The target is adenylyl-sulfate kinase.

Target sequence: MIILLFGPAGAGKTTIAWRLAGKLEGSQVISSDQFRRKIYRRLMREVRRRKGEGRYLIVDGTFYRRRWREELREAVRGEPILEVYIHCSLETCLRRNQERGSPVPERAIHIIWKEFEPPEKPDLRINTDLTTPEAAAQRILESIRFMEGRRWGEWPKGFLRH

Starting binder sequence: MLKELLEELEELLDELEKEFGFEVYEPDDIDPNNPDLLIFLVSPDGEEYVFSSAPSYSGPNYVPFRPNDEESAKKAIKALKEILEEAKKKR

Predicted starting complex, target first:
Amino acid sequence: MIILLFGPAGAGKTTIAWRLAGKLEGSQVISSDQFRRKIYRRLMREVRRRKGEGRYLIVDGTFYRRRWREELREAVRGEPILEVYIHCSLETCLRRNQERGSPVPERAIHIIWKEFEPPEKPDLRINTDLTTPEAAAQRILESIRFMEGRRWGEWPKGFLRH
Amino acid sequence: MLKELLEELEELLDELEKEFGFEVYEPDDIDPNNPDLLIFLVSPDGEEYVFSSAPSYSGPNYVPFRPNDEESAKKAIKALKEILEEAKKKR
């Protein structure tokens, strides 16, 4: 199963990703924060290499362009995907960025915020102004368990995921 | 022409990063088919530069750059060459 955590820089995605990984046996995390150059090309290469190796692959990045979200869906076609939009106010994004061990420049936060192409139909929306990292990770875990319950025949057989 | 200009642009970014210690943030490939572009540079002394196709930016050291526009690519190359020359003076 693929779990995409996406949203503005500084929204708390990486903190939530590691909290979630601690709740999921057989999980791996790929964060865009691991790269500086050609980020989404390198990220997609890692996703293609690692998909299917474990039970859960958590992908963490801004994905502020729709085409990167589409490229991810194509790269993992045939696997269940949970798309989680994680957002907060610009003010909170800026503050959290300053608290990071490797902050991005403040201009990048502003530009990404302004240029963010909104999701049309994410599976889950989490406003981190209103939700702690632990509570957010728990909501995502519950959504994963719900999807897994649907696979085990709590729903009509042959139901296709979106 | 356009392909050669984009290759030159990548070489300038590589040189600034590798030889002059610039931080380079490059979310995607520089390709005419990738209209969405943000390149962010930080010099060793903290000077910040933004190369973007986004119309929404205002501020210092902003260079409009569209990877499918030859004139835009020439302006971006000119800006990178000026940054490189300034970096050479500080060496």

All structures and binding outcomes described here were predicted by computer, and none was measured.

Round 1 made the mutation D36Y in the starting binder, the initial reference. Asp36, in a loop, lay against the target's Arg65 and near its like-charged Glu117. Predicted binding was essentially unchanged, and the mutation was not kept. Tyrosine still rested on Arg65, so removing the charge apparently brought no net gain.

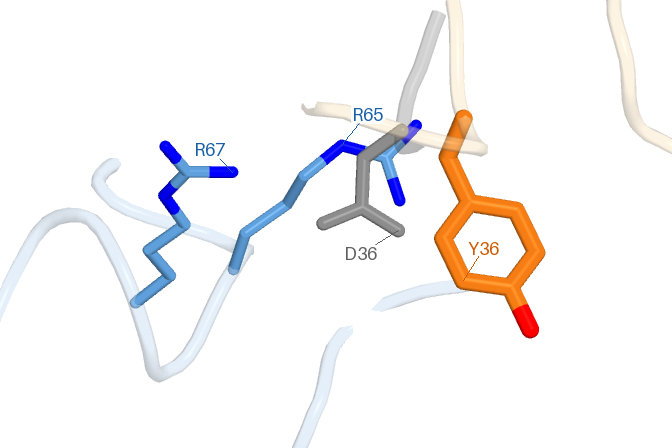
D36Y beside target Arg65 and Arg67, with the old side chain gray, the new one orange and target residues blue. Throughout, dashed lines are the polar contacts of just the one model drawn; the discussion ignores those that don't recur across predictions.

Round 2 tried E10H/E26A/E48H. The binder's Glu10 formed salt bridges with target Arg37 and Lys38, its Glu26 paired with Arg37 and hydrogen-bonded to the neighboring backbone, and its Glu48 made a backbone hydrogen bond to target Arg107. Predicted binding became far weaker. The variant could not be placed reliably, but losing acids that faced a basic loop is a plausible cause.

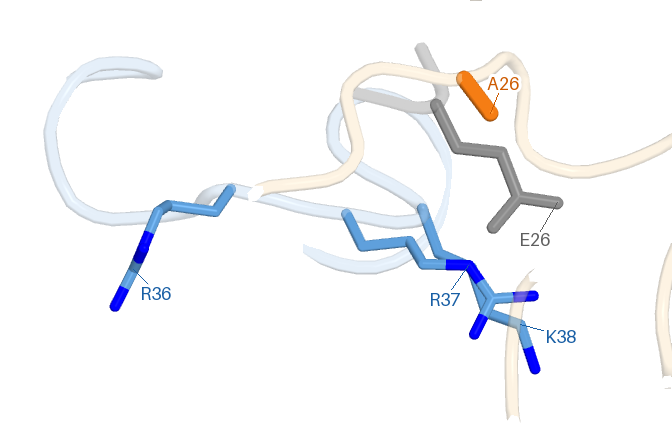
E26A with target Arg36, Arg37 and Lys38.

Round 3 combined V24D/P27L/D29W/P60Q. In order, the original residues touched the target at Arg37; at Ile39, Tyr40 and Trp68; at Arg41; and at Arg107. The result was much weaker predicted binding. Binder Asp24 gained a salt bridge to Arg37, but Trp29 lost the one to Arg41, and Leu27 gave up proline's backbone hydrogen bonds while meeting target Ile112. These losses may have outweighed the gain.

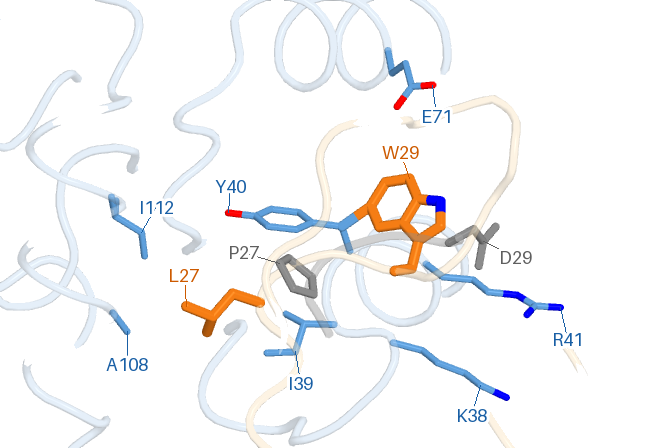
P27L and D29W among target residues including Ile39, Tyr40, Arg41 and Ile112.

In round 4, N34W/F40W/P60W replaced an asparagine hydrogen-bonded to target Arg67, a strand phenylalanine against target Pro105 and Arg107, and a proline whose backbone bonded to Arg107. Binding was predicted to be weaker. The binder's Trp34 and Trp40 kept the packing, but the hydrogen bonds from positions 34 and 60 disappeared, and extra bulk seemingly did not compensate.

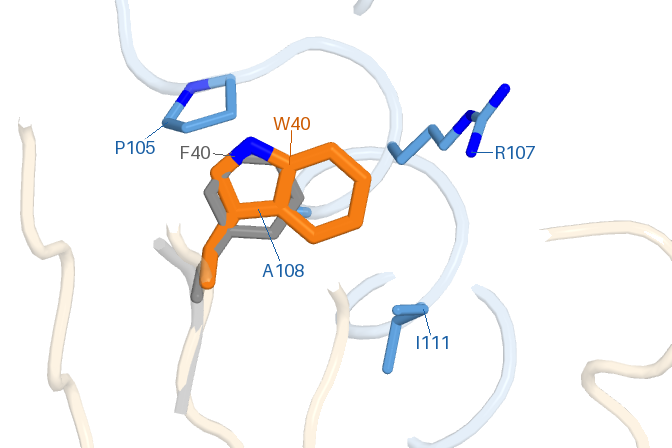
F40W with target Pro105, Arg107, Ala108 and Ile111.

Round 5 introduced D14E/Y25Q/E26W. The binder's Asp14 and Glu26 both paired with target Arg37, while its Tyr25 lay on target Ile39. Modelled binding was far weaker. Glu14 preserved its salt bridge and Trp26 its backbone pairing, but position 26 lost its charge and Gln25 left Ile39 for target Arg36. Either loss could have mattered.

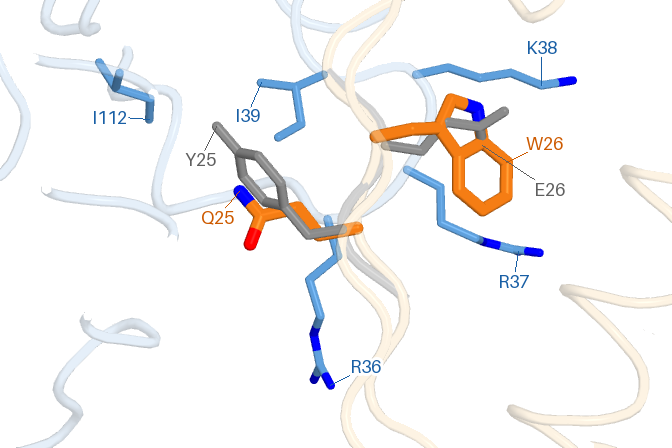
E26W and Y25Q with target Arg36, Arg37, Lys38, Ile39 and Ile112.

Round 6 tested E17W/P27K/D36W/E48Y. The first mutation removed a helix glutamate paired with target Arg37, the second a proline against target Tyr40 and Trp68, and the others acids touching target Arg65 and Arg107. Predicted binding was again much weaker, and no dependable arrangement of the complex emerged. A more positive binder probably suited this basic surface poorly.

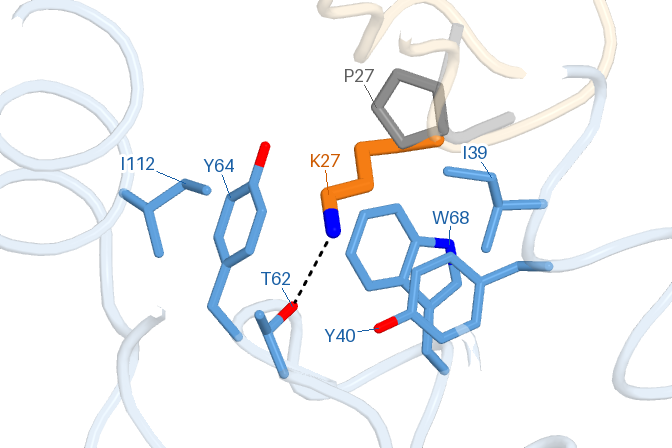
P27K amid target residues including Ile39, Tyr40, Tyr64 and Trp68.

Round 7 made E10W alone, replacing the first-helix glutamate that bridged to target Arg37 and Lys38. Predicted binding held about level, so the start remained the reference. Tryptophan leaned on Lys38 instead. This acid seemed dispensable, perhaps because the binder's Asp14, Glu17 and Glu26 also served Arg37.

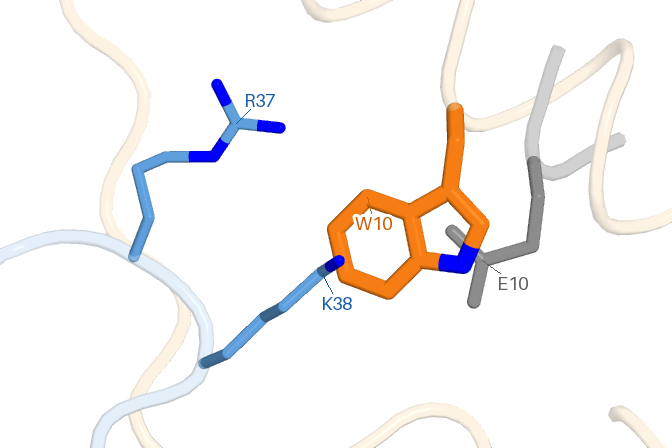
E10W next to target Arg37 and Lys38.

Round 8 brought S56V to a loop where serine touched target Lys114 and hydrogen-bonded to both it and Glu115. Predicted binding grew stronger, and this variant became the reference. Valine only grazed Glu115, so local contacts do not explain the gain. Elsewhere, the binder's Glu23 reached target Arg36 and, along with Tyr25, met target Pro105, suggesting that the interface had settled differently.

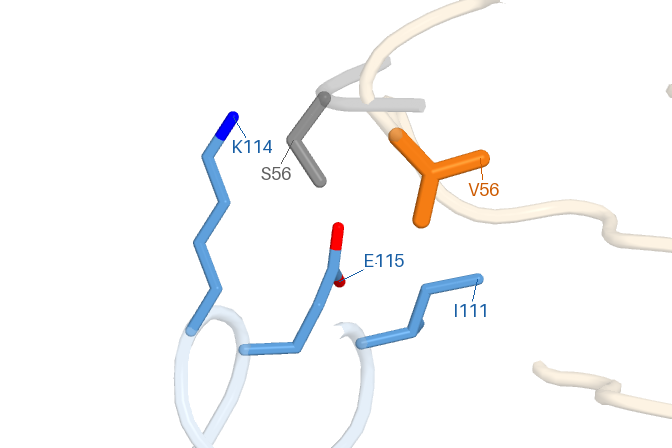
S56V with target Ile111, Lys114 and Glu115.

Round 9 added E10D/D36Y/Y57W. In the new reference, binder Glu10 paired with target Arg37, Asp36 rested on target Arg65, and Tyr57 just brushed target Lys114. The combination gave weaker predicted binding. Asp10 bridged to both Arg37 and Lys38, Tyr36 stayed on Arg65, and Trp57 met target Ile111. Nothing there looks harmful, though the binder's Glu23 lost its recently acquired contacts.

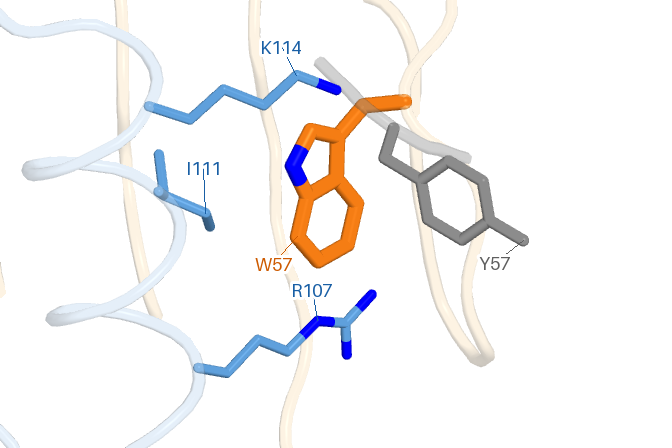
Y57W with target Arg107, Ile111 and Lys114.

Round 10 tried Y25F/L37A/L38E/V42I. Binder Tyr25 sat among target Arg36, Ile39, Val104, Pro105 and Ala108, and Leu37 skimmed target Arg65. On the binder's second strand, Leu38 touched target Tyr64 and Ile111, and Val42 touched Pro105. Binding was predicted to be stronger, and all four mutations entered the reference.

Phe25 and Ile42 kept the same partners, and Ala37 made no lasting contact. Glu38 hydrogen-bonded to Tyr64 and formed a salt bridge with Arg65. An acid suits a site that offers a hydroxyl and a positive charge, which makes Glu38 an attractive explanation, but it was not tested alone.

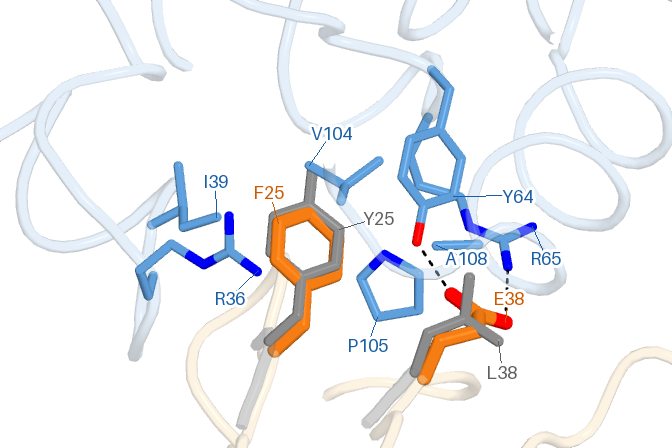
Y25F and L38E with target residues including Ile39, Tyr64, Arg65 and Pro105.

Round 11 altered the binder's loops with P27R/D36T/A54Y/Y57E. Pro27 bonded to the backbone of target Tyr40 and touched Tyr64, Asp36 now bridged to target Arg65 and Arg67, and Ala54 and Tyr57 met target Glu115 and His110, respectively. Predicted binding came out weaker. The binder shifted, Arg27 lay near the like-charged Arg65, Thr36 offered only a hydrogen bond, and Glu57 disengaged. New contacts from Tyr54 apparently could not offset these changes and the loss of backbone bonds from binder Glu26.

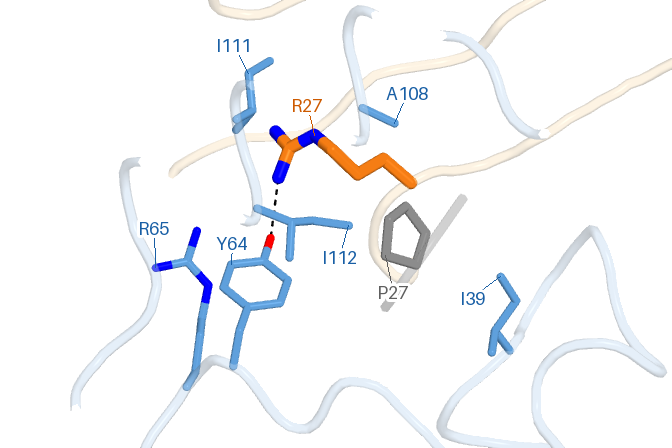
P27R with target residues including Tyr64, Arg65, Ile111 and Ile112.

Round 12 made E23Y on the binder's first strand, where glutamate had no persistent target contact in this reference. Predicted binding was far weaker. Tyrosine settled on target Arg36 and Pro105, while binder Phe25 lost target Val104 and binder Pro27 lost target Tyr64. The added ring may have crowded the patch that Phe25 already occupied.

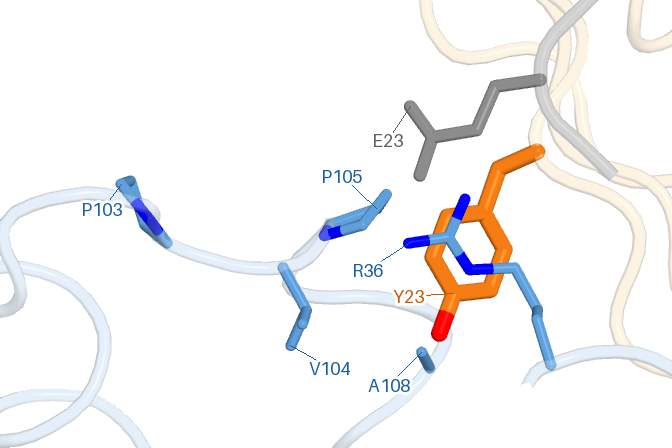
E23Y with target Arg36, Pro103, Val104, Pro105 and Ala108.

Round 13 tested F25Y/P27D/P67R. Binder Phe25 filled the patch around target Ile39 and Pro105, Pro27 met target Tyr40 and Tyr64, and Pro67 had no stable partner. Much weaker predicted binding followed, with no trustworthy placement from which to read contacts. Losing the rigid Pro27 is one suspect, since every earlier set that replaced it had also fared poorly.

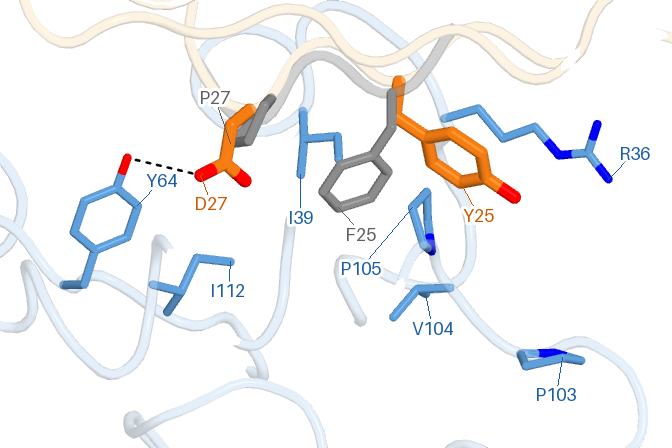
F25Y and P27D with target residues including Ile39, Tyr64, Val104 and Pro105.

In round 14, D28G removed a loop side chain that paired with target Arg67 and both touched and hydrogen-bonded to target Trp68. Predicted binding scarcely moved, and the reference stood. Glycine made only glancing contacts with Trp68 and target residues 38 to 40. The aspartate's bonds may have been worth little more than the bonds to water they replaced.

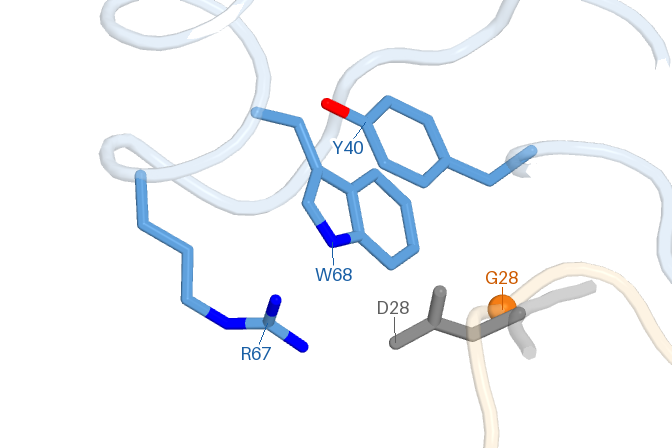
D28G with target Tyr40, Arg67 and Trp68.

Round 15 repeated D36Y alone, in a reference where Asp36 formed salt bridges with target Arg65 and Arg67. This time predicted binding was weaker. Tyrosine kept the packing on Arg65 but could not pair charges. The same mutation had been neutral in round 1, probably because those bridges were not yet there to lose.

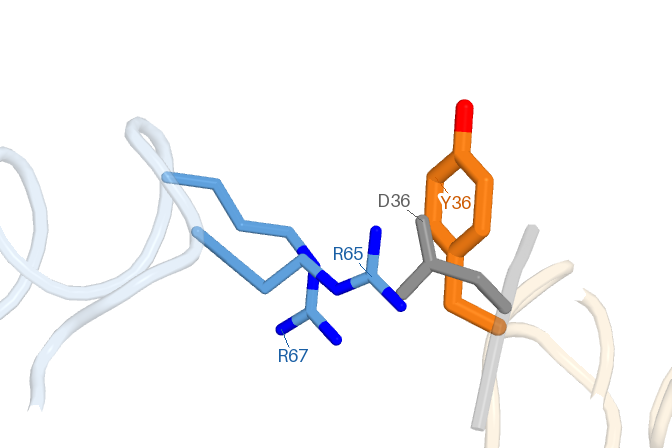
D36Y with target Arg65 and Arg67.

Round 16 made V24I/F25Y/V56S. Binder Val24 lay on target Arg37, Phe25 on the patch around target Ile39 and Pro105, and Val56 on target Lys114. Predicted binding was stronger, and the variant became the reference. Ile24 stayed on Arg37, Tyr25 kept the patch apart from target Arg36, and Ser56 regained its hydrogen bond to target Glu115.

Fuller packing at position 24 or the restored bond may have helped, but the effects cannot be separated. Since valine had beaten serine in round 8, either the preference at position 56 depended on its surroundings or the other mutations covered the cost.

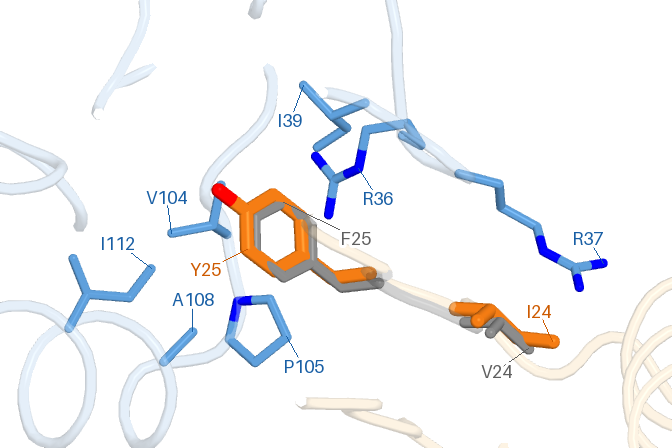
F25Y and V24I with target residues including Arg37, Ile39, Val104, Pro105 and Ala108.

The round 16 variant was the best overall, with far stronger predicted binding than the start, from which it differed by V24I/L37A/L38E/V42I.

Final binder sequence: MLKELLEELEELLDELEKEFGFEIYEPDDIDPNNPDAEIFLISPDGEEYVFSSAPSYSGPNYVPFRPNDEESAKKAIKALKEILEEAKKKR

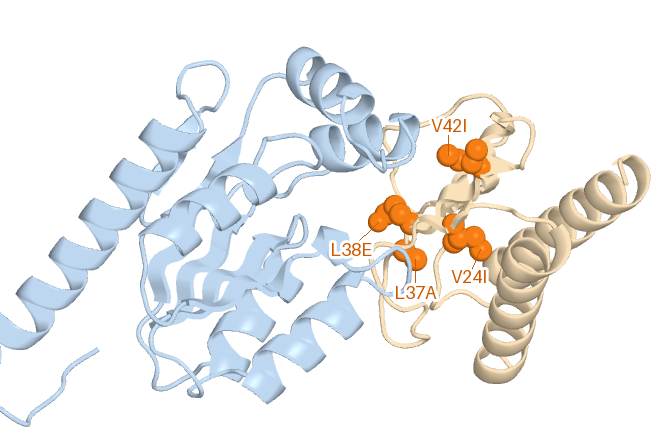
The whole final complex, with the target pale blue, the binder pale orange and side chains that differ from the start as orange spheres.

For this target, the predictions favor an acidic binder face around a hydrophobic center. Acids at binder positions 10, 14, 17 and 26 surround target Arg37, Asp29 meets target Arg41, and Asp28, Asp36 and Glu38 serve the target's Arg65 and Arg67 region. The acids at 10 and 28 could each be spared, whereas Asp36 mattered once it formed salt bridges. Binder Glu26 and Pro27 pair with the backbone of target residues 36 to 40 and appear worth keeping, although neither was changed alone.

At the center, the favored design has tyrosine or phenylalanine at binder position 25 against target Ile39, Val104, Pro105 and Ala108. Its Phe40 and Ile42 also cover Pro105, its Ile24 lies along Arg37, and its Tyr57 meets target Arg107 and Ile111. Position 56 accepts a small residue, serine or valine. The predictions argue against stripping several acids at once, placing a positive charge near target Arg65, trading hydrogen bonds for sheer bulk, or putting an aromatic ring at binder position 23 beside the one at 25.